# Shaping a nanobody against an Actinomycetospora tautomerase-like protein

A proline, with a rigid ring for nonpolar side chains to rest against, marked the site on this target, a tautomerase cis-CaaD-like domain-containing protein from Actinomycetospora. None of these nanobodies was made or tested; all structures and outcomes were predicted.

Target sequence: MPRYELTTDDELTRSQKDELARAITDVHVAVTGAPPSIVHVIFWTTGAGNDAYVGGRQRAGTYLQGSVRAGRDADTVSKLLNDLAAAVGRVTGAAAEDVTVALRETSTHLVLEGGRTVGEPGAENPAFTGSTSR

Starting nanobody: QVQLQESGGGLVQAGGSLRLSCAASGSISSFYLMGWYRQAPGKEREFVAAILDTGSTIYADSVKGRFTISRDNAKNTVYLQMNSLKPEDTAVYYCAVIPRSDLSYAYWGQGTQVTVSS

The predicted pose of the binder on its target:
Amino acid sequence: MPRYELTTDDELTRSQKDELARAITDVHVAVTGAPPSIVHVIFWTTGAGNDAYVGGRQRAGTYLQGSVRAGRDADTVSKLLNDLAAAVGRVTGAAAEDVTVALRETSTHLVLEGGRTVGEPGAENPAFTGSTSR
Amino acid sequence: QVQLQESGGGLVQAGGSLRLSCAASGSISSFYLMGWYRQAPGKEREFVAAILDTGSTIYADSVKGRFTISRDNAKNTVYLQMNSLKPEDTAVYYCAVIPRSDLSYAYWGQGTQVTVSS
Repeated sequence: MPRYELTTDDELTRSQKDELARAITDVHVAVTGAPPSIVHVIFWTTGAGNDAYVGGRQRAGTYLQGSVRAGRDADTVSKLLNDLAAAVGRVTGAAAEDVTVALRETSTHLVLEGGRTVGEPGAENPAFTGSTSR
Repeated sequence: QVQLQESGGGLVQAGGSLRLSCAASGSISSFYLMGWYRQAPGKEREFVAAILDTGSTIYADSVKGRFTISRDNAKNTVYLQMNSLKPEDTAVYYCAVIPRSDLSYAYWGQGTQVTVSS
């Protein structure tokens, strides 16, 4: 279950959220081969209170935190980081220096989804997705 | 169901060009993503290029500027034009599609060999 949480200083429009959710999903799916149905995107805002600080000073920023399954090689992770940052910058208009993307890798045995532990990365094949249509 | 038929692979000298095709047949005719992945001997399968139902394209850094992905929705076919081929491009190339009707599942082709000689 890849999960992405985007935090911005102002609330995004519905159109921006739709576009970002699609863009983040598209990047994850293309780069990792994972099915889009398992990609979660959640939006947060720090709000009008200027609740973001860097170095002890208030500073607006755009932060994408991703939780992804461990076991992918460094080149794949690097590609994912860079393409996600580009997608966020394109849709939000944020300068590259103001976009932070961080990934947290989770071992598959530490993830429960739909009552089962999740398989290894790259195991998203017919057997993995063979749920019934009920 | 979807059946995928790749074609266009083969042997080519470095600097040459090849065009891969992957035709999707069966009861599914609308695809969220059509793409290409490759696997060299002893290496993991890696992403090459994808084209989405919006027309947006995504490329691996190693092929950007040399490879072009396109799709023909009327024929349910995805193409990969590979120019300026290098020996490092030698791999089995796999077509993959994700139907819009079932976003939890990807269909994979059996692969086509591309060999680039120096």

Numbering ran sequentially along each chain, without an antibody scheme. The proline, target Pro36, met binder Tyr32, Ile98 and Leu103. Nearby, a target helix presented Arg22, Asp26 and Ala30. The starting nanobody served as the current lead until a mutant outranked it.

## 1. I58K, I98M and Y105W

Binder Ile58 in CDR2 rested on target Ala30, while Ile98 and Tyr105 in CDR3 lay against target Pro36 and Pro126, respectively. The mutant ranked far worse and could not be placed reliably. A charge beside nonpolar Ala30 may have hurt, but the mutations could not be separated.

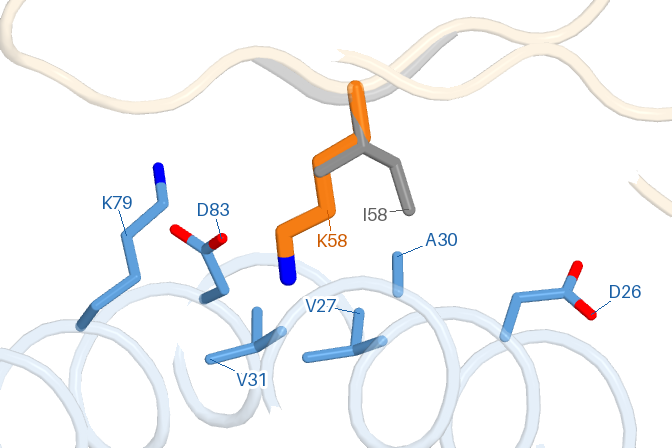
I58K overlaid on the lead's pose near target Asp26, Ala30 and Lys79, with the old side chain gray, the new one orange and target residues blue. In every panel, a dashed line is a polar contact in that particular model; the text follows the consensus of the predictions, so the two can differ.

## 2. L33I, L103E and Y105E

Binder Leu33 in CDR1 touched target Ala30, and Tyr105 touched target Pro126. Leu103 covered target Pro36 and hydrogen-bonded through its backbone to target Ser37. The modelled interaction became much weaker, with no dependable pose. Two carboxylates were plausibly poor partners for proline rings.

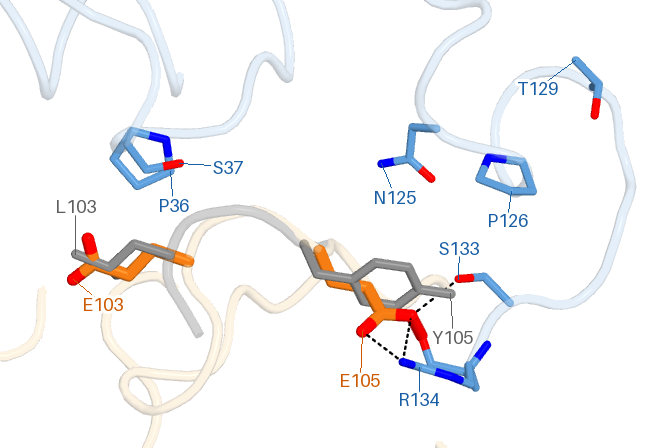
L103E and Y105E with target Pro36, Ser37 and Pro126.

## 3. L52Y, S104Q and Y105N

Binder Leu52 in CDR2 leaned on target Asp26, Ser104 grazed target Pro35 and Ser37, and Tyr105 met target Pro126. This mutant came out far behind in the prediction. Its placement was uncertain, and the contacts could not show which mutation was responsible.

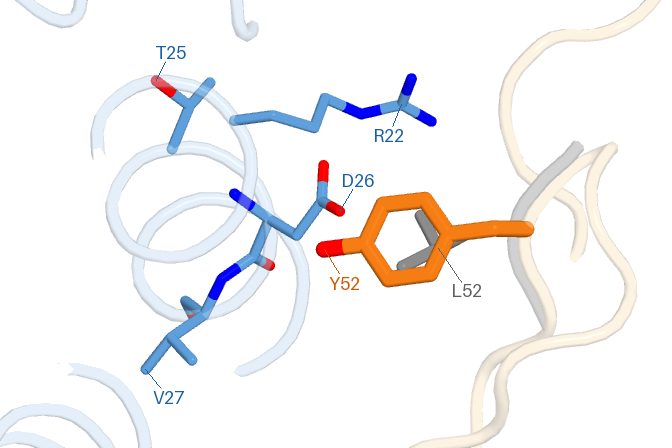
L52Y overlaid on the lead's pose beside target Arg22 and Asp26.

## 4. Y32S and L33I

Binder Tyr32 in CDR1 lay against target Arg22, Asp26 and Pro36 and hydrogen-bonded to Asp26. By the score, the mutant was far inferior. No trustworthy pose emerged. Serine was probably too short to span those partners, although L33I may have contributed.

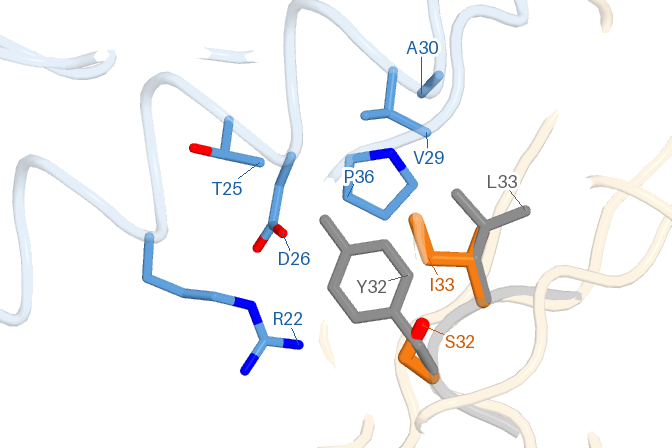
Y32S and L33I overlaid near target Arg22, Asp26, Ala30 and Pro36.

## 5. Y32R, L33Q and I58M

Binder Tyr32 bridged target Arg22, Asp26 and Pro36, while Leu33 and Ile58 both touched target Ala30. The combination ranked far worse, and its geometry remained unresolved. A positive charge near Arg22 and a polar amide near Ala30 were both possible causes.

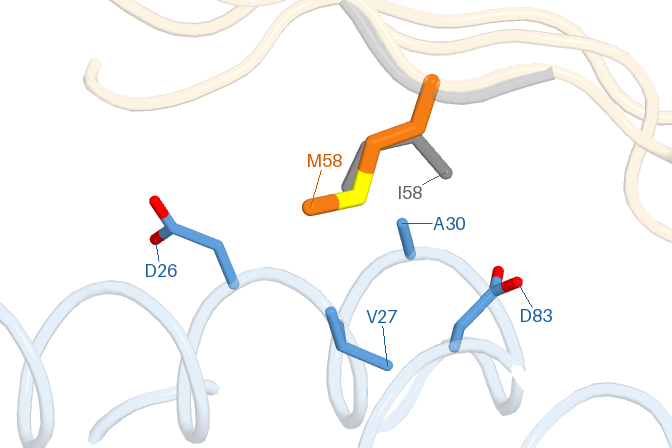
I58M overlaid near target Asp26, Val27 and Ala30.

## 6. S104L and Y105I

In CDR3, Ser104 brushed target Pro35 and Ser37, and Tyr105 rested on target Pro126. The prediction put this mutant far behind, without settling on a pose. Leucine may have crowded position 104, or isoleucine may have replaced the aromatic ring poorly.

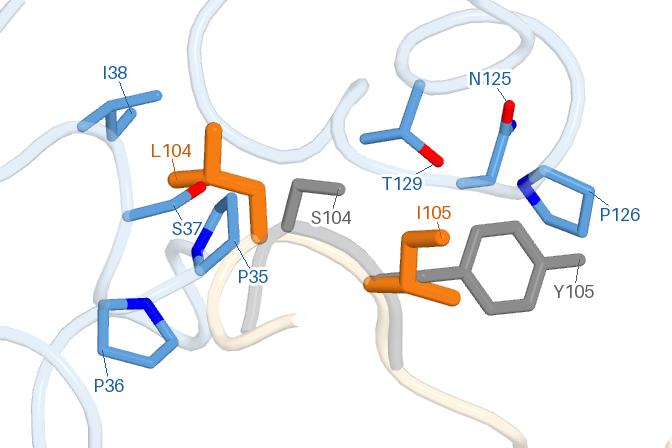
S104L and Y105I overlaid near target Pro35, Ser37 and Pro126.

## 7. S104N

Binder Ser104, in only marginal contact with target Pro35 and Ser37, was changed alone. The mutant ranked worse and had no reliable placement. The longer amide side chain may have lacked room or disturbed CDR3 next to Leu103.

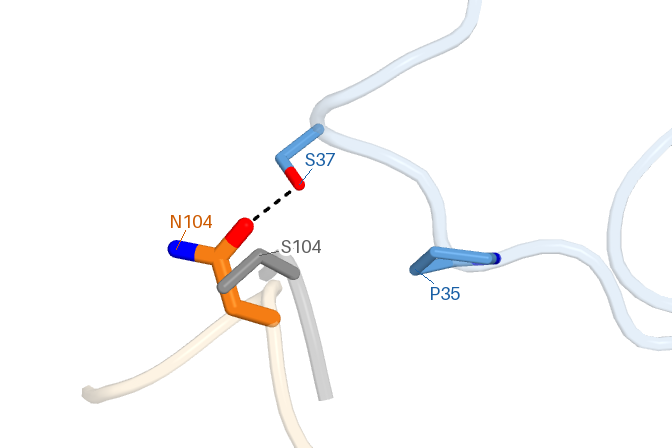
S104N with target Pro35 and Ser37.

## 8. L52I, I58P and S104T

Binder Leu52 sat against target Asp26 and Ile58 against target Ala30, while Ser104 skimmed target Pro35 and Ser37. The mutant ranked better and became the current lead, carrying all three mutations forward.

Ile52 kept the Asp26 contact, Pro58 scarcely reached Ala30, and Thr104 stayed peripheral. The pose shifted, bringing binder Tyr32 against target Val29 and binder Phe47 against target Lys79. That reseating may have explained the gain, though no single mutation could be credited.

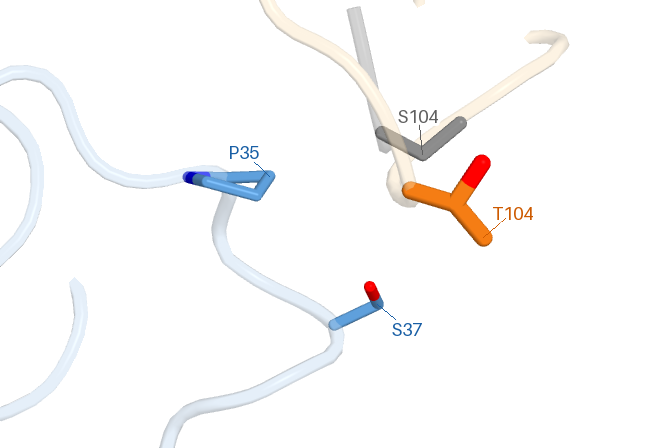
S104T with target Pro35 and Ser37.

## 9. T104I

The current lead's Thr104 lightly touched target Pro35 and Ser37. With isoleucine there, the modelled interaction got much weaker and the pose became uncertain. Both residues branch at the beta carbon, so the extra bulk or the missing hydroxyl was the likelier cause.

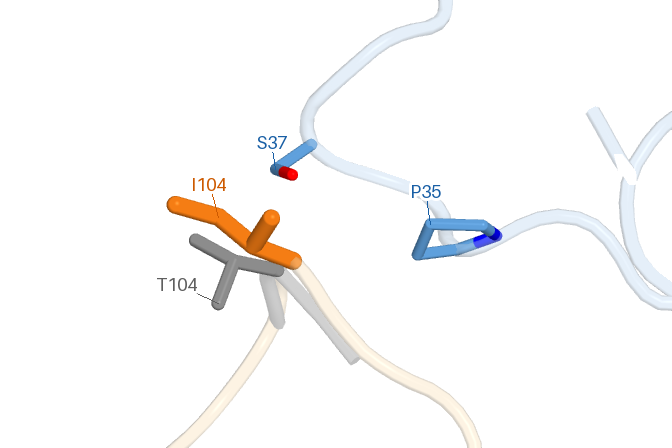
T104I overlaid near target Pro35 and Ser37.

## 10. T54Y

Binder Thr54 in CDR2 lay just within reach of target Arg22 and Asp26. The mutant was far inferior by the score and lacked a credible pose. A large ring may have disturbed the neighbouring salt bridge between binder Asp53 and target Arg22.

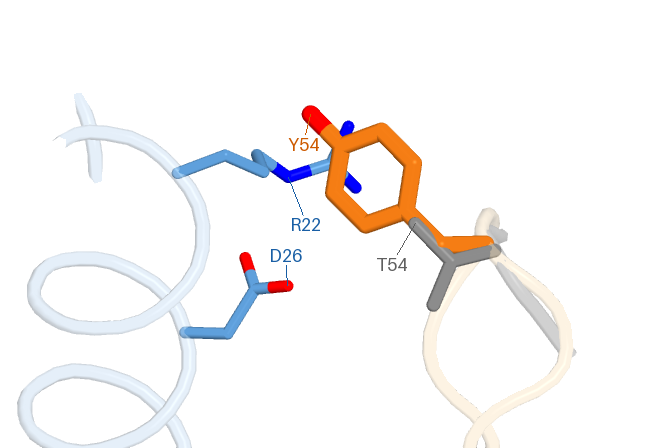
T54Y overlaid near target Arg22 and Asp26.

## 11. L103P

Binder Leu103 pressed on target Pro36 and hydrogen-bonded backbone to backbone with target Ser37. The mutant fell far behind in the prediction, with no dependable placement. Proline lacks an amide hydrogen and restricts the backbone, so it probably disrupted that pairing while also shortening the side chain.

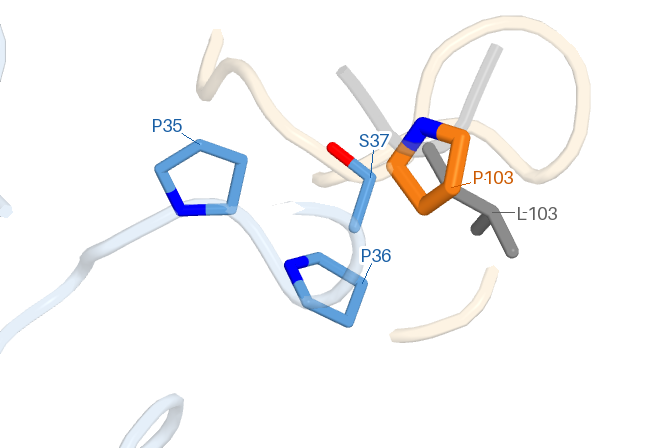
L103P overlaid near target Pro35, Pro36 and Ser37.

## 12. Y32E, P58L and Y59F

Binder Tyr32 touched target Arg22, Val29 and Pro36 and hydrogen-bonded to Asp26. Pro58 grazed target Ala30, and the backbone of Tyr59 hydrogen-bonded to target Lys79. This mutant ranked far worse and could not be positioned with confidence. Replacing an aromatic ring with a negative charge beside Asp26 was a plausible cause, but was not isolated.

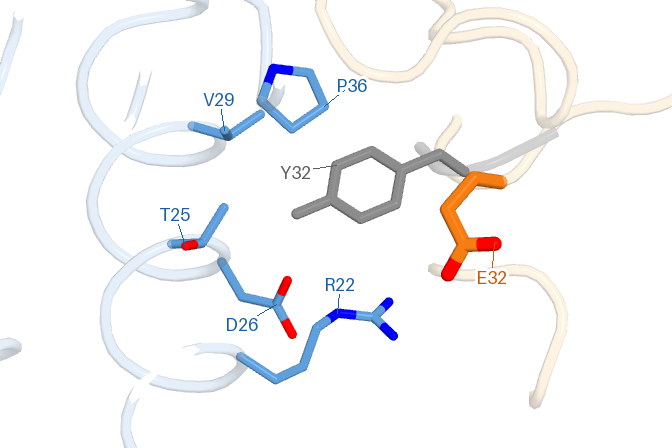
Y32E overlaid near target Arg22, Asp26, Val29 and Pro36.

## 13. T54R

Binder Thr54 made only glancing contact with target Arg22 and Asp26. Arginine left the modelled interaction much weaker and the pose unresolved. Repulsion from Arg22 was possible, but bulk would account for both this result and the tyrosine one.

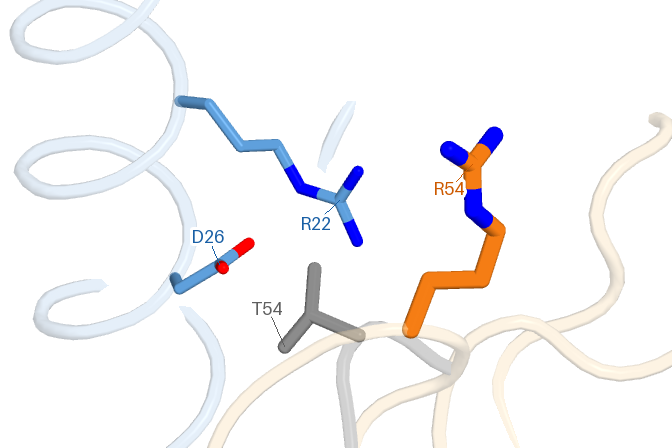
T54R overlaid near target Arg22 and Asp26.

## 14. I52F and T104S

Binder Ile52 rested on target Asp26, and Thr104 brushed target Pro35 and Ser37. The mutant came out ahead in the prediction, and both mutations passed into the current lead.

Phe52 reached target Ala30 as well as Asp26, while the restored Ser104 remained marginal. A broad ring covering a turn of the helix was an attractive explanation, though the return to serine may also have helped.

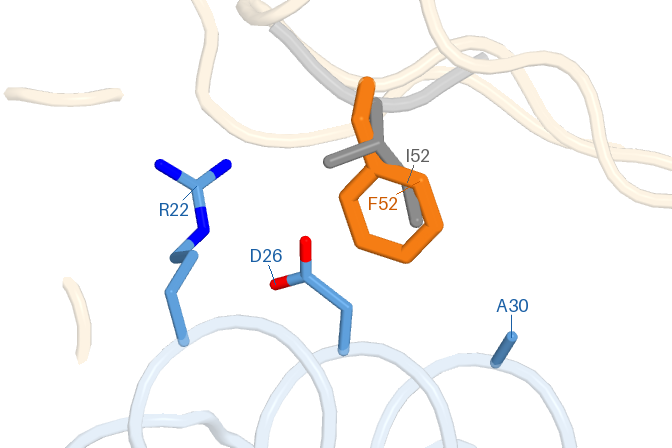
I52F with target Arg22, Asp26 and Ala30.

## 15. L33Y and F52D

Binder Leu33 now only skimmed target Val29, while Phe52 covered target Asp26 and Ala30. The score rated this mutant far inferior, and no reliable pose was found. Aspartate likely gave up packing and repelled Asp26, while tyrosine at position 33 may have added crowding.

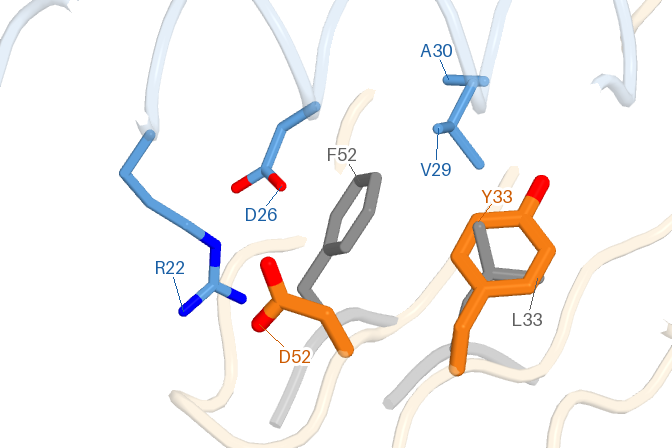
F52D and L33Y overlaid near target Asp26, Val29 and Ala30.

## 16. Y59G and L103Y

Binder Tyr59 hardly reached target Lys79, whereas Leu103 engaged target Pro36 and Ser37. The mutant ranked far worse.

The Gly59 backbone hydrogen-bonded to Lys79. Tyr103 lay against Pro36 and Ser37 and still hydrogen-bonded to Ser37, but the backbone-to-backbone bond disappeared. Binder Glu44 also lost its packing against target Asp73. These losses, or glycine's flexibility, may have outweighed the new contacts.

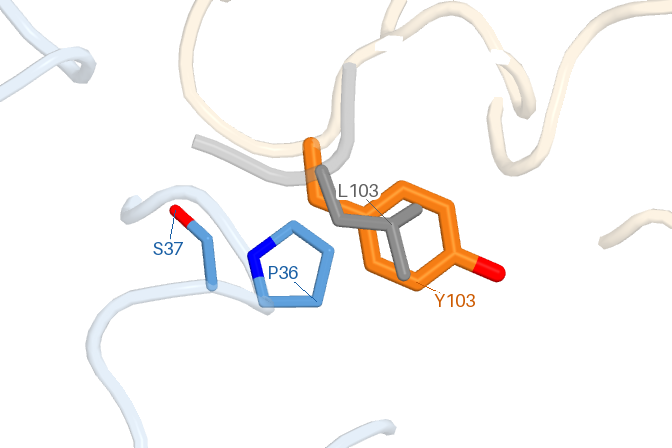
L103Y with target Pro36 and Ser37.

## 17. A106F

Binder Ala106 in CDR3 had no consistent contact with the target. With phenylalanine, the modelled interaction got stronger, and the mutant became the current lead.

Phe106 settled against target Val29, Gly33 and Ala34. The pose shifted, and binder Tyr32 left Val29. The ring probably helped by covering a nonpolar patch where the helix ran into a loop of small residues.

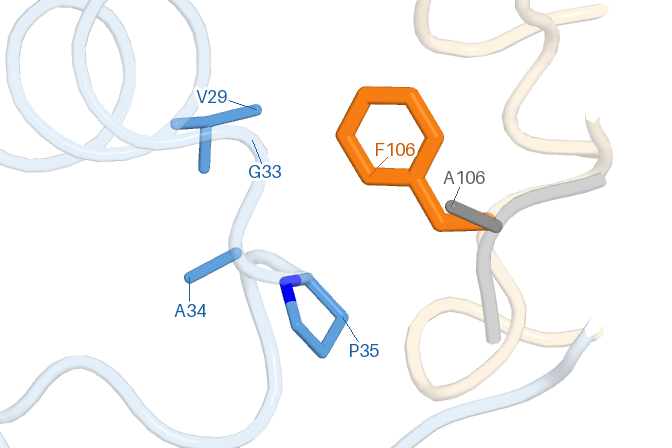
A106F with target Val29, Gly33, Ala34 and Pro35.

## The resulting design and the target's preferences

Mutant 17 was the best overall and ranked far better than the start, from which it differed by L52F, I58P and A106F. Its predicted interface was moderately confident.

Final nanobody: QVQLQESGGGLVQAGGSLRLSCAASGSISSFYLMGWYRQAPGKEREFVAAIFDTGSTPYADSVKGRFTISRDNAKNTVYLQMNSLKPEDTAVYYCAVIPRSDLSYFYWGQGTQVTVSS

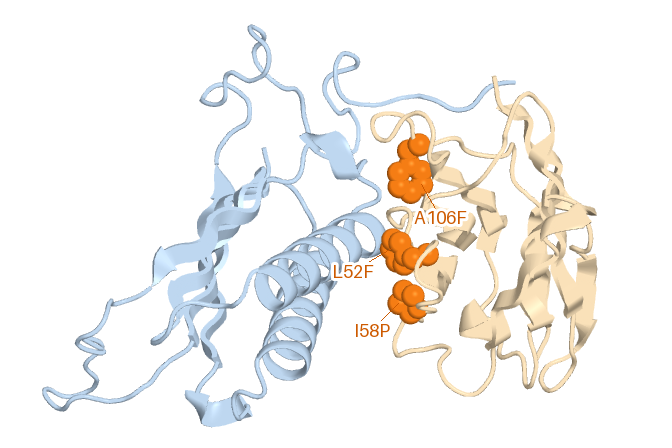
The whole final complex, with the target pale blue, the binder pale orange and side chains that differ from the start as orange spheres.

The predictions favored aromatic binder residues along the target helix: Tyr32 hydrogen-bonding to Arg22 and Asp26 while touching Pro36, Phe52 over Asp26 and Ala30, and Phe106 over Val29, Gly33 and Ala34. Only the benefit of Phe106 was isolated by a single mutation.

The favored design also kept nonpolar Ile98 and Leu103 on target Pro36, with the Leu103 backbone paired to target Ser37. Framework residues Tyr37 and Phe47 covered target Ala30, and binder Asp53 and Asp61 formed salt bridges with target Arg22 and Lys79, respectively.

At the rim, the predictions favored small hydroxyl-bearing binder residues, threonine at 54 and serine or threonine at 104. They argued against larger side chains there and against proline at 103. Less certainly, because those mutations came in groups, they disfavored replacing Tyr32 or putting charges at binder positions 52, 58, 103 and 105.